A leucine on a helix of the target, a DUF2732 family protein from Enterobacteriaceae, sits at the center of this site, where several hydrophobic side chains of the starting antibody Fv converge on it. All structures and outcomes here are computed rather than measured, so every effect on binding is a prediction.

Target sequence: MRNTETSTTKTGPDDTGLCQMINAARLDERKNCTFSFSNRLLQMALQIAQESMSGEEAVELLRRESEIYEAEAKEVGSNG

Starting Fv: VH: QVQLVQSGAEVKKPGSSVKVSCKASGGSISKFLISWVRQAPGQGLEWMGWILSIIGKTNYAQKFQGRVIITADESSNTAYMELNSLKSEDTAVYYCAKANLARDPSTGLYTMVFLAIWGQGTMVTVSS VL: DIVLTQTPLSLPVSLGDQASISCRSSQSLVDSDGNTYLHWYLQKPGQSPKLLIYKGSDRYSGVPDRFSGSGSGTDFTLKISRVEAEDLGVYFCSQNLDNFQYTFGAGTKLELK

Here is the predicted structure of the unmutated complex.
């Protein structure tokens, strides 16, 4: 989180309100992304446990999940 | 097929504790995500927490944090919910429920968790 | 703290009627993976809740096709095309978006007029 915390620079009264709103939006987005990632990790752990997956099966699950995240990242870049 | 059978009804005094059991058959409790949900008479459903004991993880609703302890014992294939410092508003039917996974037919991955299998419920009455 | 608001709280019907139950969420229940974390349960008198619909619209095994779920990220509807006596009871929506932490709507009691 090296350079995302500095958006609260001193500015005039109108800019102060905007900076606070931008900072709040960035924190909300990071929280939402972190929860989404946590959900996926728990879903995979539950699947591995309930299906008694072998190490090879678990590796394949992780590989397929990685492809899903890679595709999501490319889609965001394409729309941006 | 998985079934969950809960312990019998209990009557408790305010300030005491209750420990409700949930015995599984048709699979190992340690591999199940077990949630506890309660329902006061004439009221809605209220989630209390879950356990996935094979990875040693619990998660509690904030309302019950500090008062609820959810555990599992693999040797007896039984999950437990203990609620401390009981008050009259804790009078409710307490359910255990096992999460199931939905399978995405396009990828074959399991991507959704929902409560599919429920125990019969345990009435806990708190009265002076 | 995701709040689910169900309407109506009581729904009197005649057998054979179509019934419609609404559930509104305080925030979107669609995760970045495109899945919808909203589910519907029926609790008949004296019984444990039974899952009807998961992922907003998917019927659970054994659920009759007269039950259908629909909706968008915050607004969801459960419909019963022709109410039968066995459908009477209390319907709950639920969500588990964040780390499978559940909240439930207050319930909608489907009852005979």
């Amino acid at each position: 989180m090296r350079n995302t915390e500095t958006s609260t620079t001193k500015t005039g009264p109108d800019d102060t309100g905007l900076c606070q709103m931008i900072n709040a939006a960035r924190l909300d987005e990071r929280k939402n992304c972190t929860f989404s990632f946590s959900n996926r990790l728990l879903q995979m752990a539950l699947q591995i446990a309930q299906e008694s997956m072998s190490g090879e099966e678990a590796v394949e699950l992780l590989r397929r999940e990685s492809e899903i995240y890679e595709a999501e990242a490319k889609e965001v870049g394409s729309n941006g | 097929q998985v079934q969950l059978v809960q312990s019998g009804a209990e009557v408790k005094k305010p300030g005491s504790s209750v420990k409700v059991s949930c015995k599984a058959s048709g699979g190992s409790i340690s591999k199940f995500l077990i949630s506890w949900v309660r329902q006061a008479p004439g009221q809605g459903l209220e989630w209390m927490g879950w356990i996935l004991s094979i990875i040693g993880k619990t998660n509690y609703a904030q309302k019950f944090q500090g008062r609820v302890i959810i555990t599992a014992d693999e040797s007896s294939n039984t999950a437990y919910m203990e609620l401390n410092s009981l008050k009259s508003e804790d009078t409710a039917v307490y359910y255990c429920a096992k999460a199931n996974l939905a399978r995405d037919p396009s990828t074959g991955l399991y991507t959704m968790v929902f409560l599919a299998i429920w125990g019969q419920g345990t009435m806990v009455t708190v009265s002076s | 703290d995701i709040v689910l608001t169900q309407t109506p709280l009581s729904l009197p019907v005649s057998l054979g009627d179509q019934a419609s139950i609404s559930c509104r969420s305080s925030q979107s229940l669609v995760d970045s993976d495109g899945n919808t974390y909203l589910h519907w349960y029926l609790q008949k008198p004296g019984q444990s809740p039974k899952l009807l619909i998961y992922k907003g619209s998917d019927r659970y095994s054994g659920v009759p096709d007269r039950f259908s779920g629909s909706g968008s990220g915050t607004d969801f509807t459960l419909k019963i095309s022709r109410v039968e006596a066995e459908d009477l009871g209390v319907y709950f929506c639920s969500q588990n978006l964040d780390n499978f932490q559940y909240t439930f709507g207050a319930g909608t009691k489907l009852e005979l007029k």

Numbering is sequential along each chain. Binder residues are marked HC (heavy chain) or LC (light chain), and unmarked residues belong to the target. The central leucine is L46, flanked by L42 and A49, with polar N39, R40, Q43, Q47 and Q50 nearby. Each variant is compared with the parent sequence, meaning the best design so far.

With HC L to F at position 101 and HC G to Y at position 108, predicted binding is reduced. In the parent sequence, CDR-H3 residue HC L101 rests against L46 and Q47, while HC G108 makes no lasting contact. The variant cannot be placed reliably, so crowding by the new rings is only a guess.

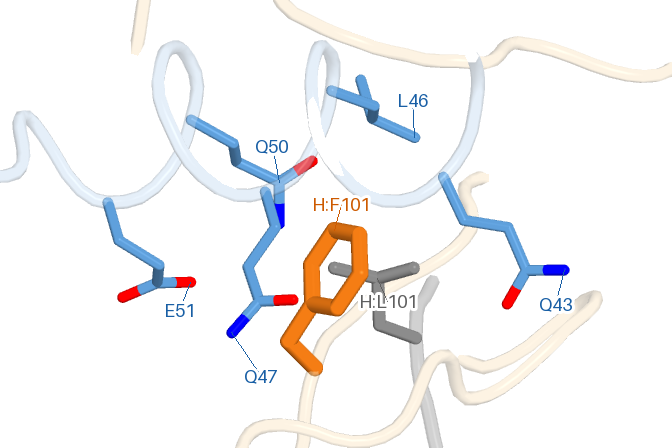
HC L to F at position 101 near L46, Q47 and Q50, with the old side chain gray, the new one orange and target residues blue. These views use one predicted model apiece and draw its polar contacts as dashes; only those that persist from model to model count as bonds in the text.

A variant with HC G to K at position 108 and LC F to D at position 100 scores far below the parent sequence. LC F100, in CDR-L3, normally covers L42 and Q43. No dependable pose emerges, but a carboxylate would plausibly suit that partly greasy surface poorly. The lost glycine may also matter.

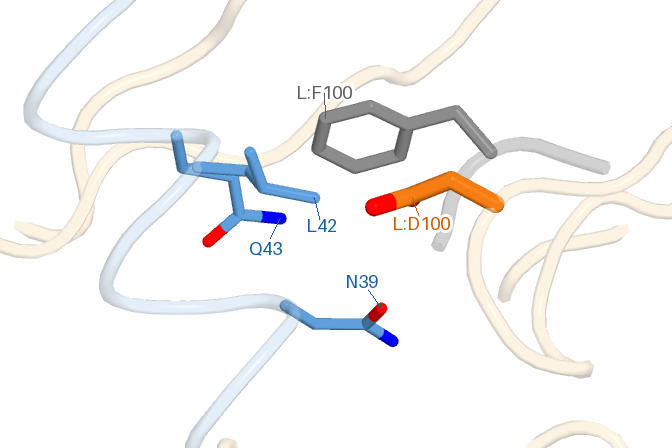
LC F to D at position 100 near N39, L42 and Q43, with the variant overlaid on the earlier design's pose.

HC L to F at position 33, together with LC D to S at position 33, is computed to be unfavorable. The first change enlarges a CDR-H1 side chain lying on L46, and the second removes the CDR-L1 charge that pairs with R40. The binding geometry becomes uncertain, and either could be responsible.

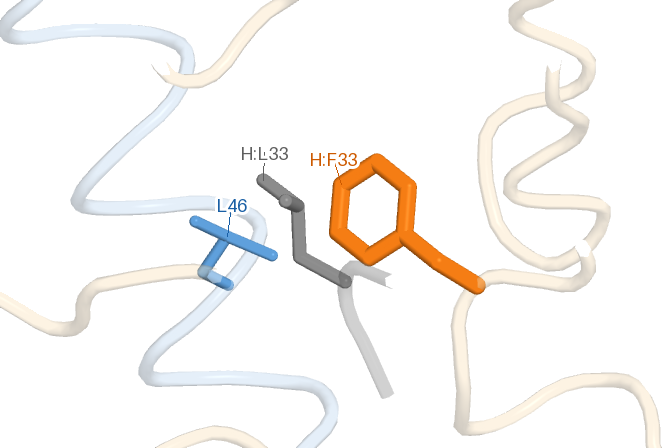
HC L to F at position 33 beside L46.

After HC K to N at position 31 and HC Y to W at position 110, predicted binding is essentially unchanged. HC N31 still touches A49 but lacks the lysine's hydrogen bond to S52. HC W110 lies on Q47 as the tyrosine does, so the larger ring brings no evident benefit.

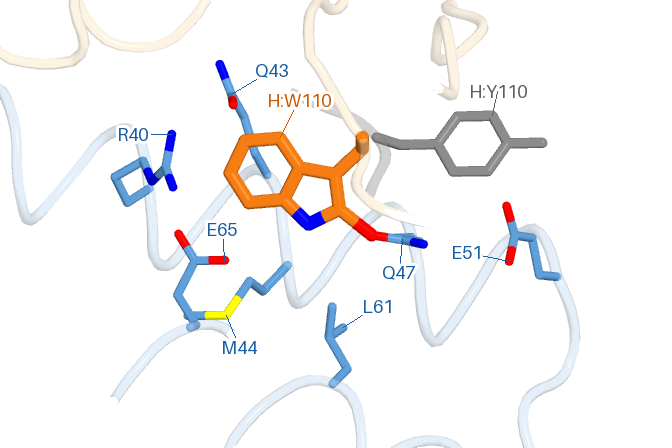
HC Y to W at position 110 near Q43, Q47 and E51.

The pair LC S to G at position 32 and LC D to E at position 33 scores about level with the parent sequence. The serine's hydrogen bond to S36 disappears, and LC E33 sits by the like-charged E72 instead of pairing with R40. These contacts look worse and do not explain the even result.

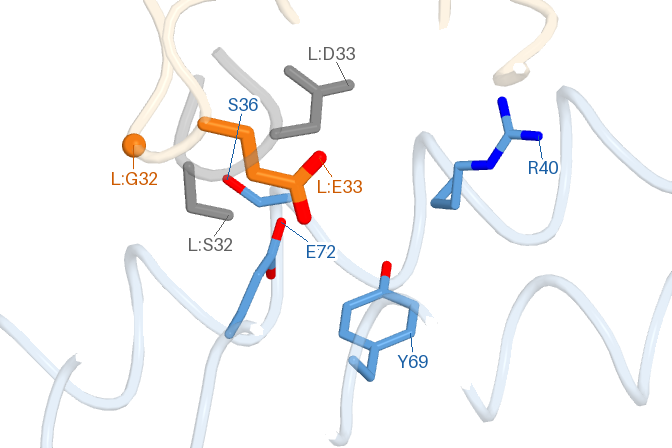
LC S to G at position 32 and D to E at position 33 near S36, R40 and E72.

With HC V to L at position 113 and LC D to Y at position 98, the modelled interface holds steady. HC L113 keeps the valine's contact with L46. LC Y98 stays against F35 and adds a hydrogen bond to N32, to no net advantage.

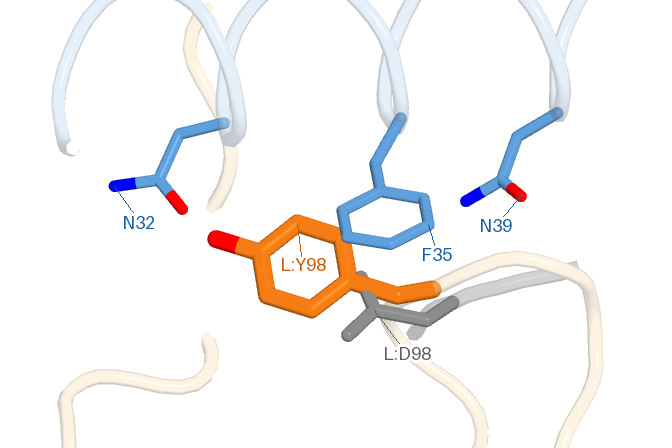
LC D to Y at position 98 near N32, F35 and N39.

Changing HC F to Q at position 32 and HC L to R at position 109 improves predicted binding. HC F32 only grazes Q50, whereas the glutamine's amide hydrogen-bonds to it. HC L109 leans on R64, but the arginine forms a salt bridge with E65 and lies along I68 and R40, despite sharing the latter's charge. Neighboring HC Y110 and HC M112 gain backbone hydrogen bonds to R40 and Q43. Better polar pairing probably helps, and both changes enter the parent sequence.

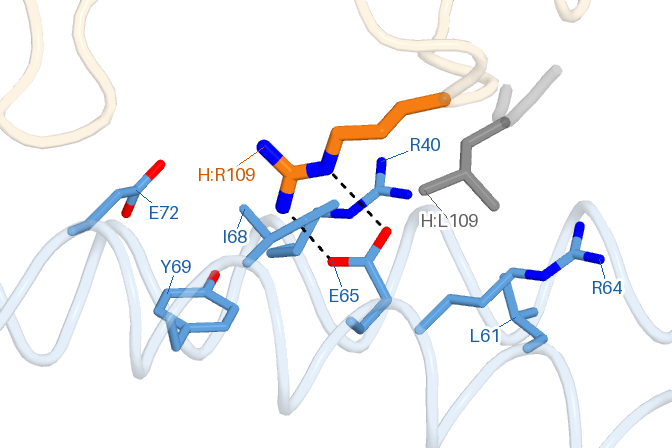
HC L to R at position 109 near R40, E65 and I68.

When HC L to F at position 52 is combined with HC Y to K at position 110, the modelled interface improves. The CDR-H2 leucine by now hardly reaches L42 and L46, while the phenylalanine spreads across L42, A45, L46 and A49, a hydrophobic strip well suited to a broad ring. HC K110 retains the tyrosine's contacts with R40 and Q47 and adds a salt bridge to E51. Both changes are carried forward.

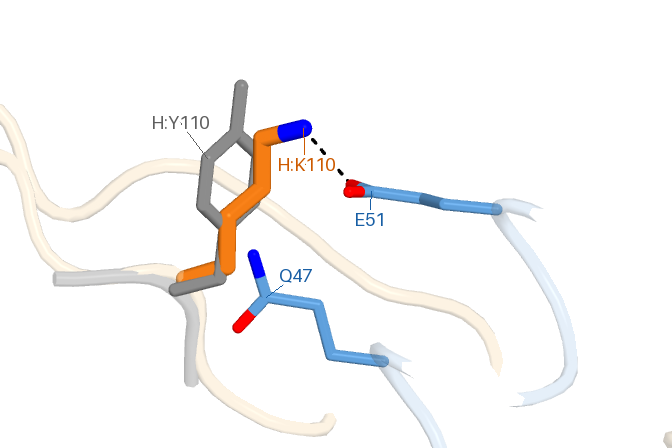
HC Y to K at position 110 beside Q47 and E51.

HC F to I at position 52 with HC R to K at position 109 scores below the parent sequence. HC I52 reaches L42 and L46 but leaves A45 and A49. HC K109 preserves the E65 salt bridge and the I68 contact, though it no longer lies on R40. Thinner coverage of the strip is a likely cost, but the two changes are not separated.

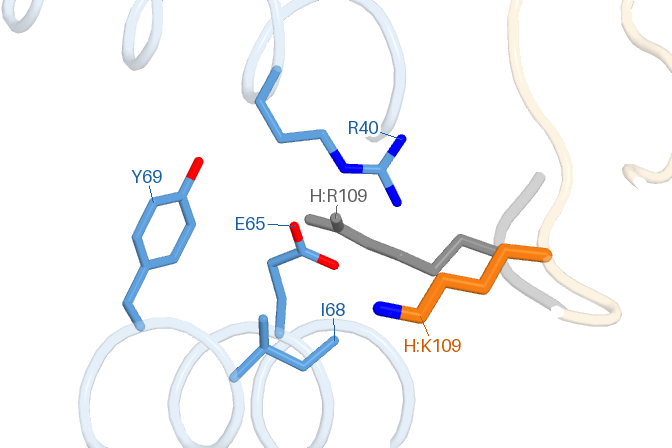
HC R to K at position 109 near R40, E65 and I68.

For HC K to N at position 98 and HC T to V at position 111, predicted binding stays much the same. HC K98 only brushes Q50, and the asparagine has no consistent partner. Threonine and valine alike just skim R40 and Q43, so little is exchanged.

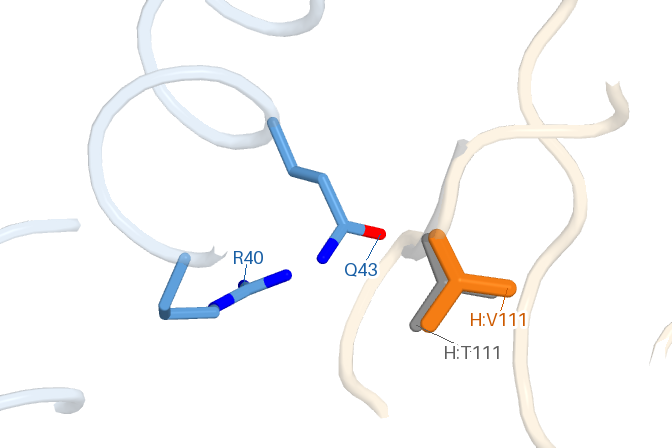
HC T to V at position 111 beside R40 and Q43.

The combination of HC L to V at position 33 and LC Y to D at position 37 is computed to be neutral. HC V33 settles on L46, which the leucine touches only lightly at this stage. LC D37 gives up the tyrosine's packing and hydrogen bond with N39. That contact may be dispensable, or its loss may be offset.

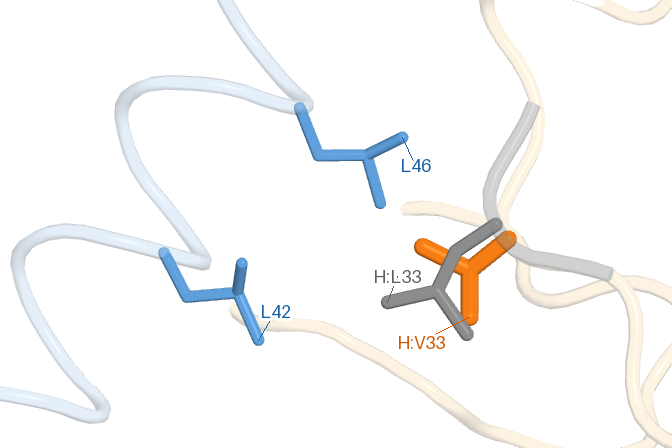
HC L to V at position 33 beside L42 and L46.

A variant carrying HC W to F at position 50 and HC I to P at position 54 roughly ties with the parent sequence. The smaller CDR-H2 residues keep only faint contact with L42 and A49, respectively. Meanwhile HC L33 closes on L46 and HC T111 takes over from HC M112 at Q43, shifts that may compensate.

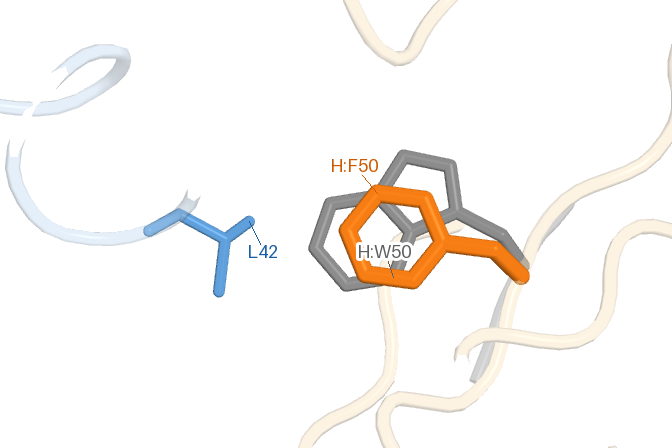
HC W to F at position 50 beside L42.

LC N to S at position 99, paired with LC Q to T at position 101, is computed to be favorable. LC N99 lies against F35, whereas the serine's small hydroxyl group hydrogen-bonds to Q43. Neither residue at LC 101 engages the target steadily, so any effect there is presumably indirect. HC L33 and HC T111 shift as in the preceding, neutral variant, which leaves the serine's bond a plausible but unproven explanation. Both changes join the parent sequence.

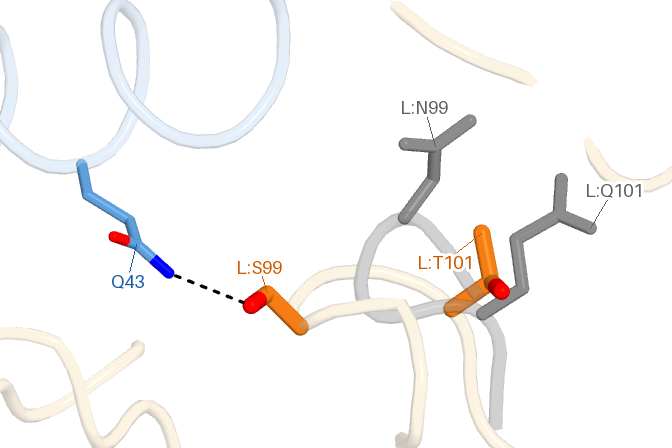
LC N to S at position 99 and Q to T at position 101, shown with Q43 and with the old binder overlaid on the new pose.

With HC L to R at position 33 and HC R to P at position 109, the modelled interface deteriorates sharply. HC R33 still touches L46 but brings a charge to a hydrophobic surface. HC P109 keeps I68 and makes a backbone hydrogen bond to R40, yet cannot pair with E65. HC W50 and HC F52 also leave L42, and HC I54 leaves A49, so both the hydrophobic center and the charged flank appear to suffer.

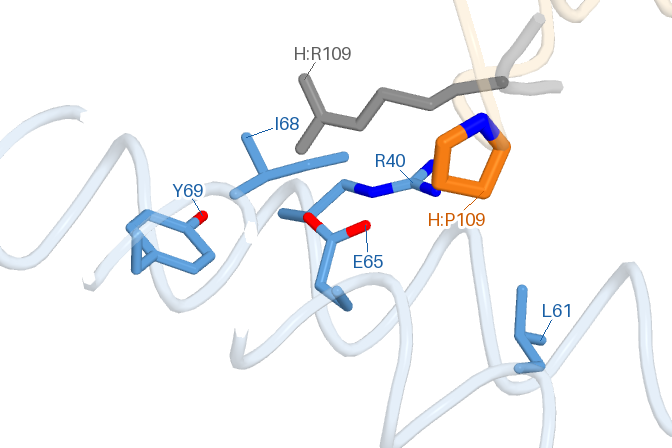
HC R to P at position 109 near R40, E65 and I68.

Predicted binding is reduced by HC L to N at position 101 with HC R to T at position 109. The polar HC N101 keeps Q47 and gains a backbone hydrogen bond to Q50, but loses L46. HC T109 touches R64 in place of E65 and I68. HC K110 also loses its hold on R40, Q47 and E51, and new contacts, including a salt bridge from HC R103 to E51, apparently fail to make up the difference.

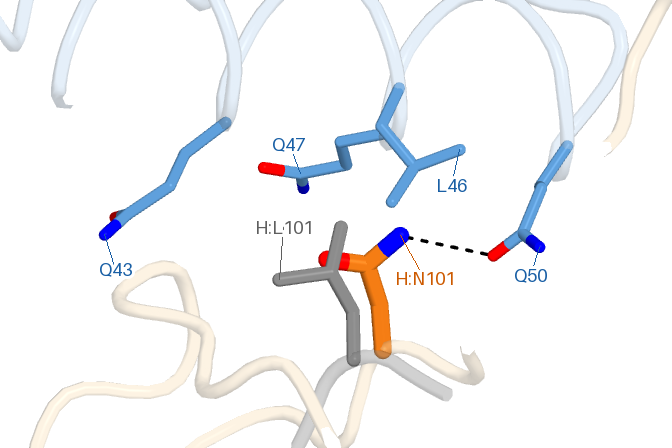
HC L to N at position 101 near L46, Q47 and Q50.

HC L to F at position 33 and LC F to L at position 100 together score below the parent sequence. HC F33 remains on L46, while LC L100 keeps L42 but trades Q43 for N39, and HC F52 slips off L42. The ring may be too bulky at HC 33, or missed at LC 100. Each idea agrees with earlier variants, though neither change is tested alone.

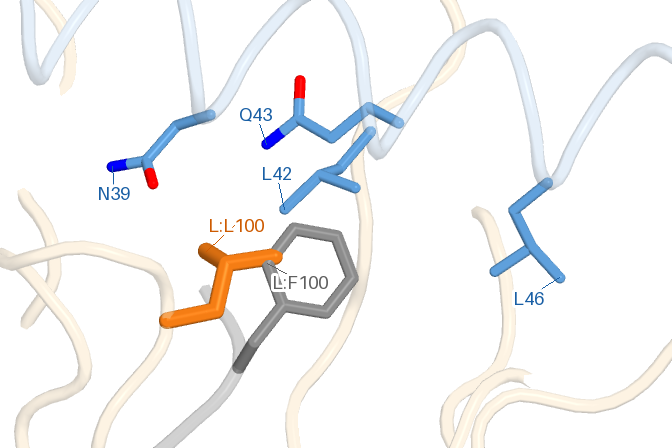
LC F to L at position 100 near N39, L42 and Q43.

Following HC L to V at position 101 and HC K to Y at position 110, predicted binding is about unchanged. HC V101 keeps L46 and Q47 and adds a backbone hydrogen bond to Q50, while HC Q32 and HC A99 lose their bonds to that residue. HC Y110 retains R40 and Q47 without the E51 salt bridge. That bridge thus seems optional, hinting that HC F52 supplies more of their earlier joint gain.

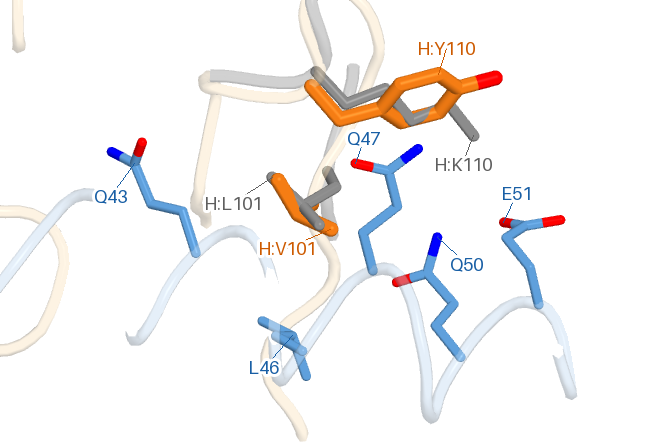
HC L to V at position 101 and K to Y at position 110 near L46, Q47, Q50 and E51.

The best design differs from the start at HC Q32, F52, R109 and K110 and at LC S99 and T101. It scores far above the starting Fv, and its predicted interface is of moderate confidence.

Final Fv: VH: QVQLVQSGAEVKKPGSSVKVSCKASGGSISKQLISWVRQAPGQGLEWMGWIFSIIGKTNYAQKFQGRVIITADESSNTAYMELNSLKSEDTAVYYCAKANLARDPSTGRKTMVFLAIWGQGTMVTVSS VL: DIVLTQTPLSLPVSLGDQASISCRSSQSLVDSDGNTYLHWYLQKPGQSPKLLIYKGSDRYSGVPDRFSGSGSGTDFTLKISRVEAEDLGVYFCSQNLDSFTYTFGAGTKLELK

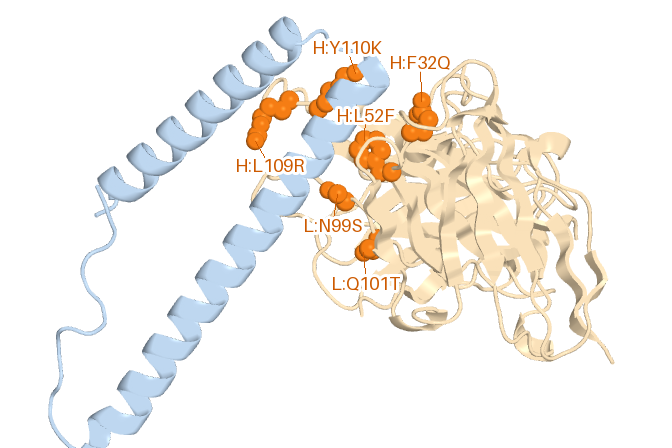
The whole final complex, with the target pale blue, the binder pale orange and side chains that differ from the start as orange spheres.

The predictions favor hydrophobic cover over L42, A45, L46 and A49, with phenylalanine at HC 52 and LC 100 and a modest aliphatic side chain, leucine or valine, at HC 33 and HC 101. Around this center they favor hydrogen-bonding partners, HC Q32 for Q50 and LC S99 for Q43, and a long basic side chain, preferably arginine, at HC 109 to reach E65 and I68. HC 110 accepts lysine or an aromatic ring against Q47.

They disfavor phenylalanine at HC 33 or HC 101, charged or polar residues facing the target's two leucines, and a short side chain at HC 109. Because every variant carries two changes, these preferences are inferences from paired results.